Side-chain substitutions in a nanobody against a MarR-type protein

The target is an HTH marR-type domain-containing protein from Actinomycetota: MNDTDVVTAWRQLLAQHATIVCALERELHDKHDLGVSEFEVLDRMAEGVCRSPGGGFRVQELAECVHLSQSALSRLIARLEKDGLVVRSLCEDDRRGVYVSLTPKGRDAHAEAQPTHRAVLGKHL

The starting binder is a nanobody, numbered sequentially along its chain: EVQLVESGGGVVQPGGSLRLSCAASGFTISNAALYWYRQAAGIERELIARIDEDGITDHVDSVKGRFTISRDNSENTMYLQMNSLRAEDTGLYYCAAEETIPGDNDINWYWGQGTLVTVSS

Modelled complex:
Amino acid sequence: MNDTDVVTAWRQLLAQHATIVCALERELHDKHDLGVSEFEVLDRMAEGVCRSPGGGFRVQELAECVHLSQSALSRLIARLEKDGLVVRSLCEDDRRGVYVSLTPKGRDAHAEAQPTHRAVLGKHL
Amino acid sequence: EVQLVESGGGVVQPGGSLRLSCAASGFTISNAALYWYRQAAGIERELIARIDEDGITDHVDSVKGRFTISRDNSENTMYLQMNSLRAEDTGLYYCAAEETIPGDNDINWYWGQGTLVTVSS
Repeated sequence: MNDTDVVTAWRQLLAQHATIVCALERELHDKHDLGVSEFEVLDRMAEGVCRSPGGGFRVQELAECVHLSQSALSRLIARLEKDGLVVRSLCEDDRRGVYVSLTPKGRDAHAEAQPTHRAVLGKHL
Repeated sequence: EVQLVESGGGVVQPGGSLRLSCAASGFTISNAALYWYRQAAGIERELIARIDEDGITDHVDSVKGRFTISRDNSENTMYLQMNSLRAEDTGLYYCAAEETIPGDNDINWYWGQGTLVTVSS
């Protein structure tokens, strides 16, 4: 594969990604009042992949998992906390640590939105 | 030693105003997102307002238009201006800071001890 083919493939991937994100933003907002990044955070928290041994998620660990800067994730978590979808709690063994966890409302919001998210992905991938 | 010390709470009549202060020591607030929480009797602590490192603010709907969070990095202090106070605003008000440690990506949280606001006739 020559350099032109590699660059063309890269640009096609970027275009496909942009199309899918646009569709996700529209469908998640219209049906569930959620942004794509908000849903992605809820989805990763429900999945539990980046969960600390103590049962919650530290912001640093979650930021790496969702590929956001810590400040961007902190703002997003504050919005989710404002809406009652997540809570912050103190770490049992770390006086300066805070964990983030889903509330029952947050788990319900994730469960309602997940089929929409997967349907959009299935249509475009 | 890191401390957050709230002040400015007190008793006020409905419709009145109070200004809460949260003085930080042991760290510089310029690299921190800052928060106010409140806790009414029998209710879990709730987020009221947030101001980030760049001064961008967000307030929960129940206080939007009445409360204003602010920061003064030169005084290492943040504030909550509370106007048009209502009985349901009664509670213990906590400040909190989310400090990001440069280069390490660690986040430290600090909490104050709280200041009591009572809104009653």

The site on the target is largely helical and rich in positive charge. Its helices present Val59, Gln60, Gln70, Ser74, Arg75, Ala78, Arg79, Glu81 and Lys82. Strands add Arg88, Leu90 and Val98, and loops supply Arg58 and Arg96. The nanobody meets this surface with its three binding loops, CDR1 to CDR3, and part of its framework.

All structures and effects on binding here are computed by a prediction model, not measured. Each variant is built on the best design so far and compared with it.

What happens when binder Glu98 changes to Gln in CDR3? Result: The predicted effect is strongly negative. Glu98 hydrogen-bonds to target Ser74 and forms a salt bridge with target Arg88, whereas the Gln variant cannot be placed reliably. Gln is similar in size but neutral, which suggests that the carboxylate matters.

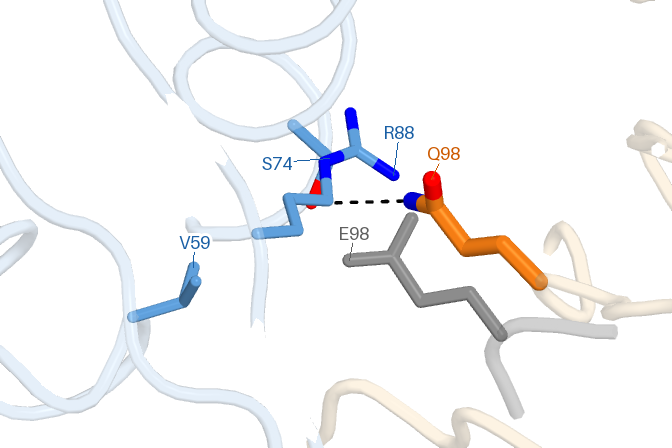
Glu98 to Gln, with the old side chain gray, the new one orange, and target Val59, Ser74 and Arg88 blue. Each close-up shows one of several predicted models, with close polar atoms joined by dashes; only those that persist from model to model count as bonds in the text.

How does the binder fare with Asp106 to Ile and Asn108 to Leu in CDR3? Result: The pair has a negative predicted effect. Asp106 only grazes target Gln60 and Gln70, as Asn108 does target Arg96, yet the variant has no dependable pose. Hydrophobic side chains may suit these polar surroundings poorly.

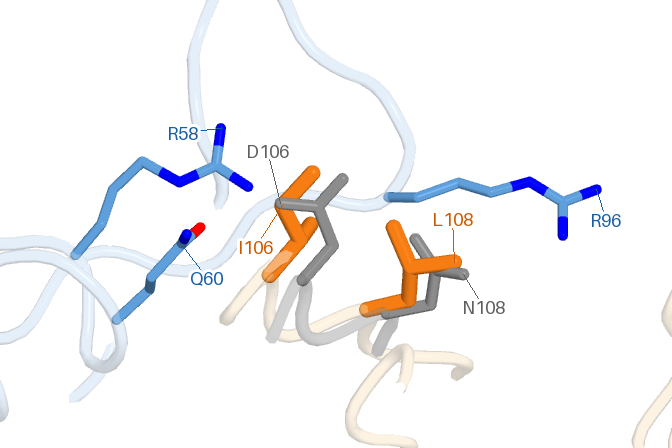
Asp106 to Ile and Asn108 to Leu, overlaid on the earlier pose, with target Arg58, Gln60 and Arg96.

What about Thr100 to Ala with Ile107 to Val, also in CDR3? Result: The predicted effect is positive, and both are carried forward. Thr100 has no stable contact, while Ala100 brushes target Gln70. Val107 keeps Ile's packing on target Gln70 but loses target Val59, and binder Asp106 now rests against target Gln60. Smaller side chains may let the loop settle better, though neither substitution can be credited alone.

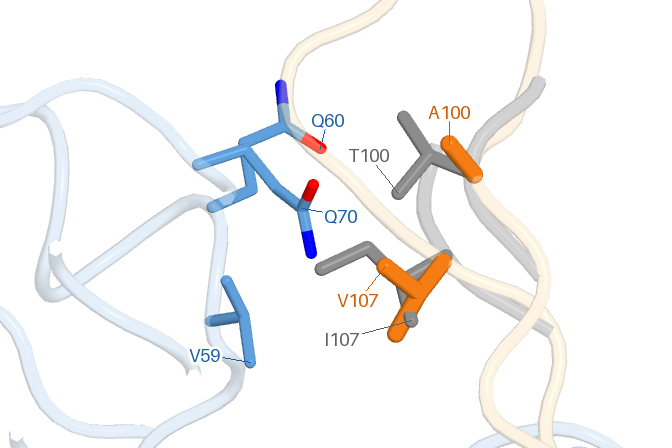
Thr100 to Ala and Ile107 to Val, with target Val59, Gln60 and Gln70.

What follows from changing binder Val107 to Tyr? Result: A large negative effect is predicted. Tyr lies against target Gln70 as Val does, but binder Asn108 loses its packing on target Arg96. The bulky ring may displace the neighboring stretch of loop.

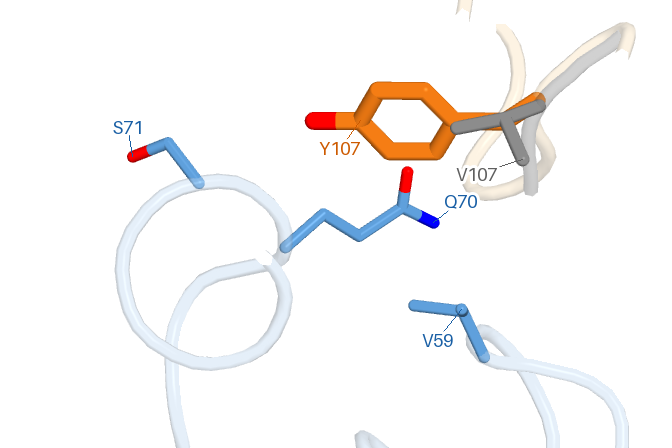
Val107 to Tyr, with target Val59, Gln70 and Ser71.

How do Asn105 to Ser and Asp106 to Arg act together in CDR3? Result: Their predicted effect is negative. Position 105 trades glancing contacts for a backbone hydrogen bond to target Gln70. In the best design so far, Asp106 forms a salt bridge with target Arg58. Arg106 still meets target Gln60 but loses that bridge and brings positive charge near target Arg96, which probably outweighs the new bond.

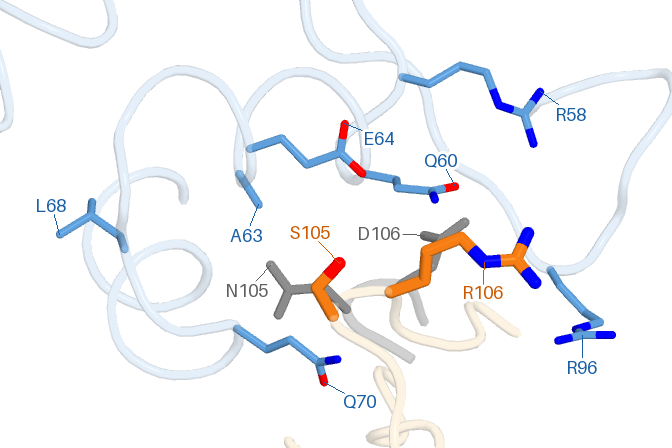
Asn105 to Ser and Asp106 to Arg, with target residues including Arg58, Gln60, Gln70 and Arg96.

What if CDR3 takes Asp104 to Ser and Trp109 to Phe? Result: The predicted effect is neutral, and neither is kept. Position 104 skims target Gln60 either way. Phe preserves Trp's packing on target Arg88 and Val98 and its backbone-to-backbone hydrogen bond with target Arg96, so a smaller ring seems adequate. Binder Glu98 gains a salt bridge to target Arg88, and binder Val107 reaches target Val59, without net benefit.

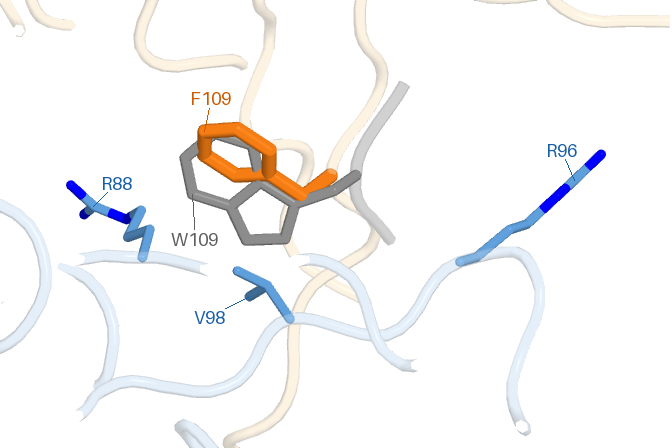
Trp109 to Phe, with target Arg88, Arg96 and Val98.

What do binder Asp106 to Tyr and Tyr110 to Phe bring? Result: The prediction is strongly negative. Packing on target Gln60 and Arg96 persists, but the bridge to target Arg58 disappears and the binder shifts. Its Val107 gains a backbone hydrogen bond to target Gln70, while its Arg50 and Asn108 lose their respective contacts with target Ser74 and Arg96. Losing the acid may loosen an anchor, although Phe110 could contribute.

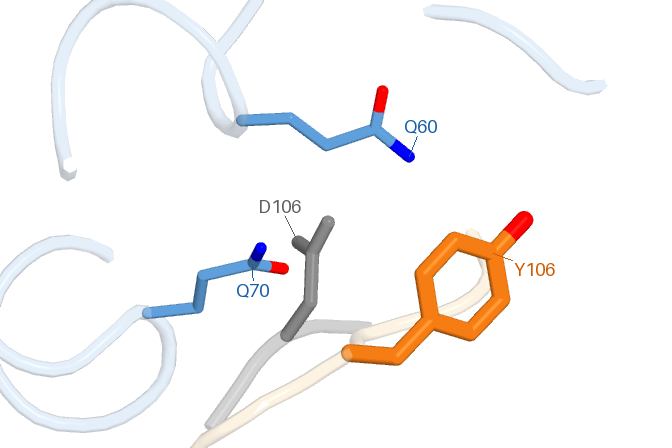
Asp106 to Tyr, with the old binder overlaid on the new pose beside target Gln60 and Gln70.

How does Arg50 to Thr in CDR2 combine with Asp106 to Leu? Result: Together they have a strongly negative predicted effect. Arg50 hydrogen-bonds to target Ser74 and lies against target Arg75, while Asp106 pairs with target Arg58. The variant finds no reliable placement, plausibly because Thr lacks the reach and Leu the charge.

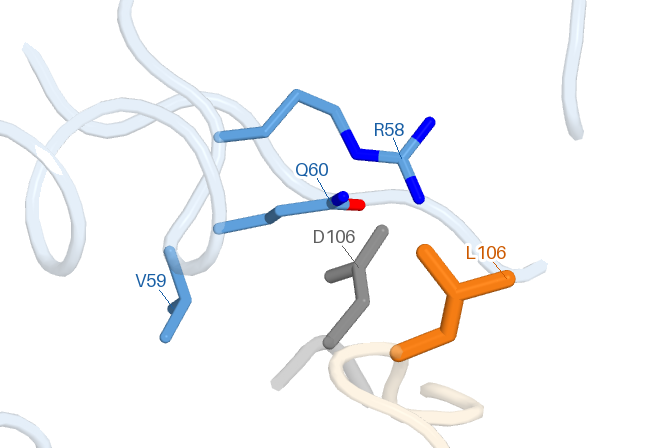
Asp106 to Leu, overlaid on the earlier pose, with target Arg58, Val59 and Gln60.

What comes of binder Val107 to Leu with Asn108 to Glu? Result: The effect is predicted to be negative. Leu keeps the packing on target Gln70 and adds a backbone hydrogen bond to it, but Glu108 loses Asn's contact with target Arg96 despite its complementary charge. Binder Glu98 gains a bridge to target Arg88, yet binder Tyr35 stops packing there, and both Tyr35 and binder Arg50 lose hydrogen bonds to target Ser74. The loop change appears to disturb contacts well beyond itself.

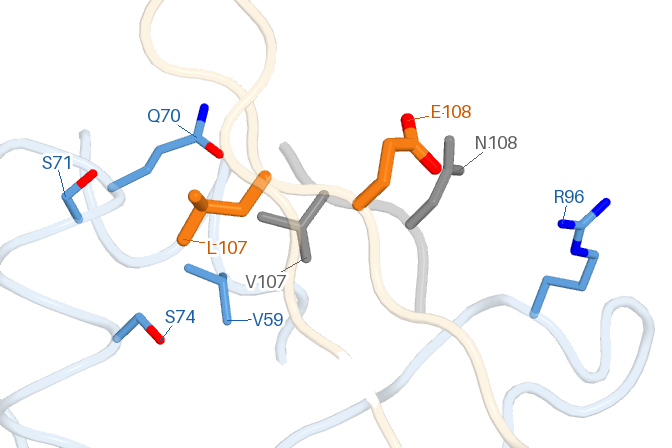
Val107 to Leu and Asn108 to Glu, with target residues including Gln70, Ser74 and Arg96.

What about Tyr35 to Ala in CDR1 with Asp58 to Tyr in CDR2? Result: The predicted effect is large and negative. Tyr35 hydrogen-bonds to target Ser74 and leans on target Arg88, while Asp58 forms a salt bridge with target Lys82. The variant's pose is uncertain. Removing the ring at 35 may leave a gap, but the two substitutions cannot be separated.

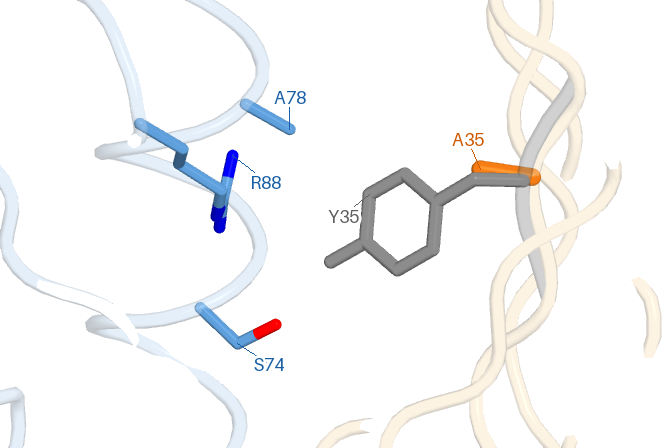
Tyr35 to Ala, overlaid on the earlier pose, with target Ser74, Ala78 and Arg88.

How does the binder respond to Glu98 to Leu and Tyr110 to Trp? Result: A strongly negative effect is predicted. Glu98 hydrogen-bonds to target Ser74 and Tyr110 rests on target Arg96, but no trustworthy pose emerges after the change. Since Gln98 alone has a similar outcome, loss of the acid is the likelier cause.

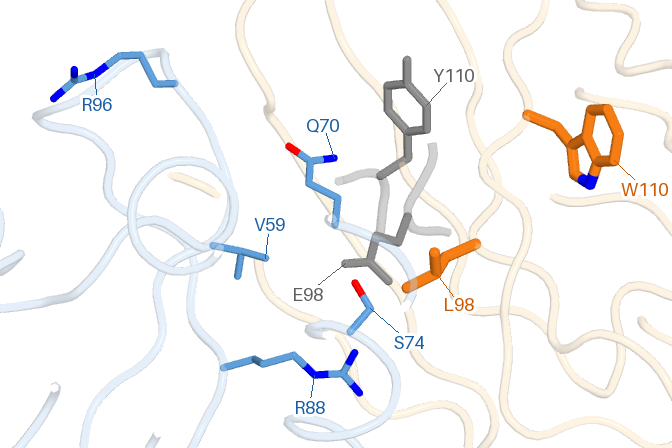
Glu98 to Leu and Tyr110 to Trp, with target residues including Ser74, Arg88 and Arg96.

What happens with binder Asp104 to Lys and Val107 to Tyr? Result: This variant's predicted effect is negative. Position 104 moves its faint contact from target Gln60 to Gln70, and Tyr107 adds target Val59 to the packing on Gln70. These contacts do not explain the decline, though Tyr107 is also unfavorable alone.

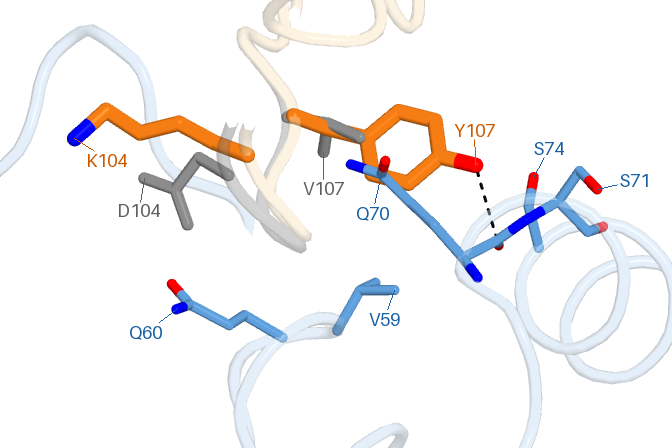
Asp104 to Lys and Val107 to Tyr, with target residues including Val59, Gln60 and Gln70.

What if binder Asn108 to Pro accompanies Trp109 to Phe? Result: The predicted effect is strongly negative. The original pair lies against target Arg96, Arg88 and Val98, while the variant cannot be positioned with confidence. Phe109 is tolerated alongside Ser104, so suspicion falls on Pro, whose rigid ring may distort the adjacent backbone pairing with target Arg96.

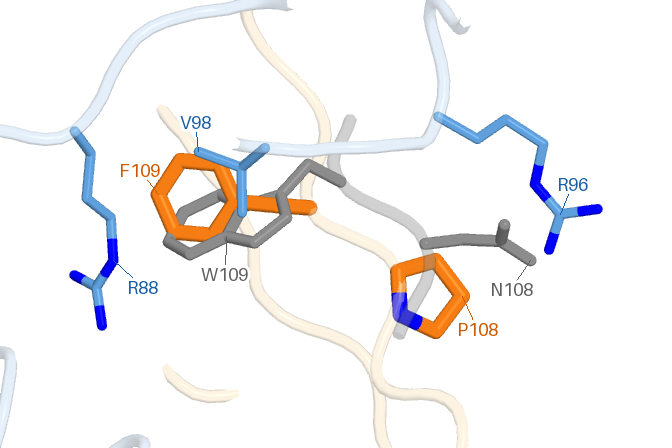
Asn108 to Pro and Trp109 to Phe, with target Arg88, Arg96 and Val98.

What does binder Tyr110 to Gln do alone? Result: Essentially no change is predicted, and Tyr stays. Packing on target Arg96 dwindles to a light touch, suggesting that the ring contributes little.

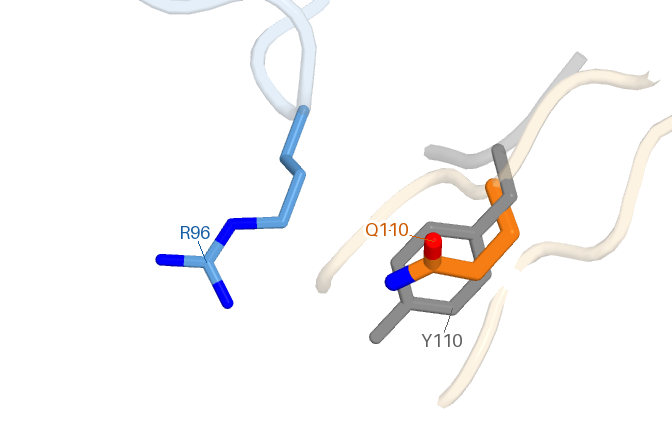
Tyr110 to Gln, with target Arg96.

How do binder Asp104 to Ser and Tyr110 to Asp fare? Result: Their predicted effect is positive, and both join the best design so far. Ser104, like Asp, only brushes target Gln60. Asp110 replaces packing on target Arg96 with a salt bridge, and binder Glu99 gains a bridge to the same arginine. Charge pairing is a plausible reason, but this variant does not isolate it.

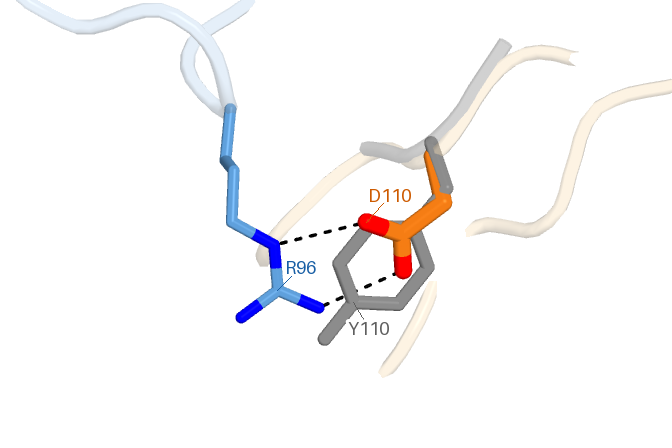
Tyr110 to Asp, with target Arg96.

What happens on changing binder Asp110 to Tyr while keeping Ser104? Result: The predicted effect is neutral, so Asp stays. Both bridges to target Arg96 give way to ring packing at no clear cost. This suggests that the bridges are dispensable and that Ser104 contributes to the preceding gain, although its contacts offer no reason and it brings no gain when paired with Phe109.

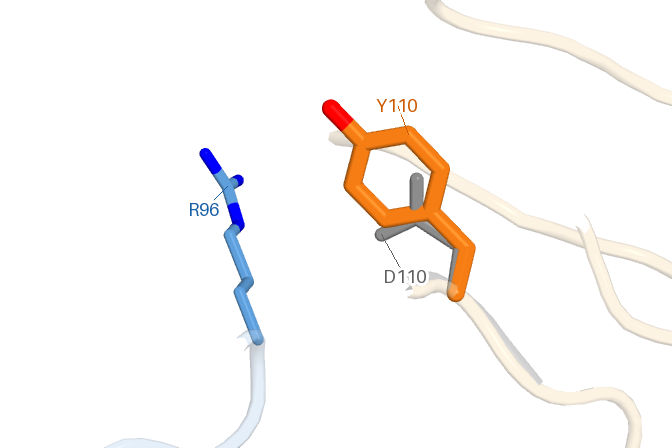
Asp110 to Tyr, with target Arg96.

What follows from Asp58 to Leu in the binder's CDR2? Result: A positive effect is predicted, and Leu is kept. Asp contacts only target Lys82, through packing and a salt bridge, whereas Leu spreads across target Ala78, Arg79 and Lys82. Binder framework Asp61 takes over the bridge. Leu probably suits the alanine and the hydrocarbon stems of the two basic residues, adding packing while the lysine keeps a partner.

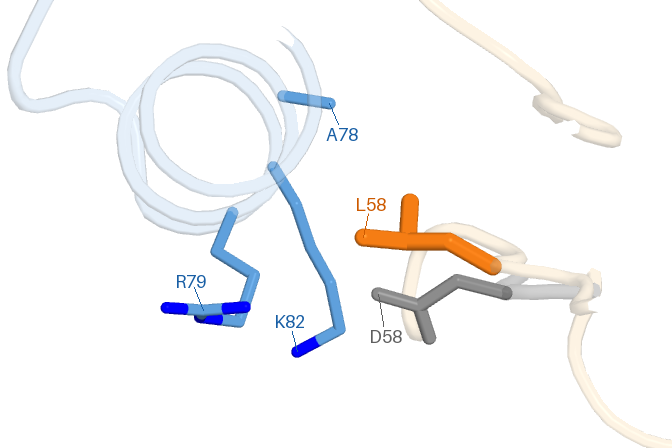
Asp58 to Leu, with target Ala78, Arg79 and Lys82.

The best design overall carries Asp58 to Leu, Thr100 to Ala, Asp104 to Ser, Ile107 to Val and Tyr110 to Asp. Their combined predicted effect relative to the start is strongly positive, and the interface is modelled with confidence.

Its sequence is: EVQLVESGGGVVQPGGSLRLSCAASGFTISNAALYWYRQAAGIERELIARIDEDGITLHVDSVKGRFTISRDNSENTMYLQMNSLRAEDTGLYYCAAEEAIPGSNDVNWDWGQGTLVTVSS

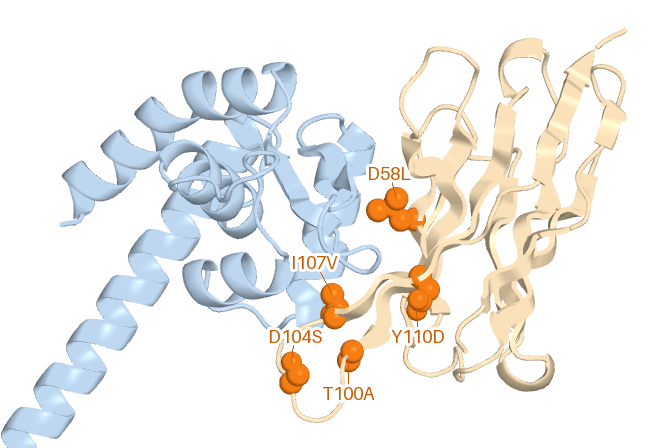
The final complex, with the target pale blue, the binder pale orange and side chains that differ from the start as orange spheres.

Against this target, the predictions favor a polar core of binder Glu98, Tyr35 and Arg50 around target Ser74 and Arg88, although only Glu98 is tested alone. They also favor binder Asp106 facing target Arg58, compact Val107 against target Gln70, an aromatic ring at 109 over target Arg88 and Val98, and Leu58 on the helix, with binder Asp61 pairing with target Lys82. Binder position 110 accepts Asp, Tyr or Gln, and small residues at 100 and 104 accompany gains. Framework Tyr37, Leu47, Val60 and Trp111 add contacts whose importance is untested.

The predictions disfavor neutralizing binder Glu98 or putting Tyr at 107. On the less direct evidence of paired substitutions, they also disfavor shortening Tyr35 or Arg50, removing the acid at 106, adding positive charge at 104 or 106, and replacing Asn108 with Leu, Glu or Pro.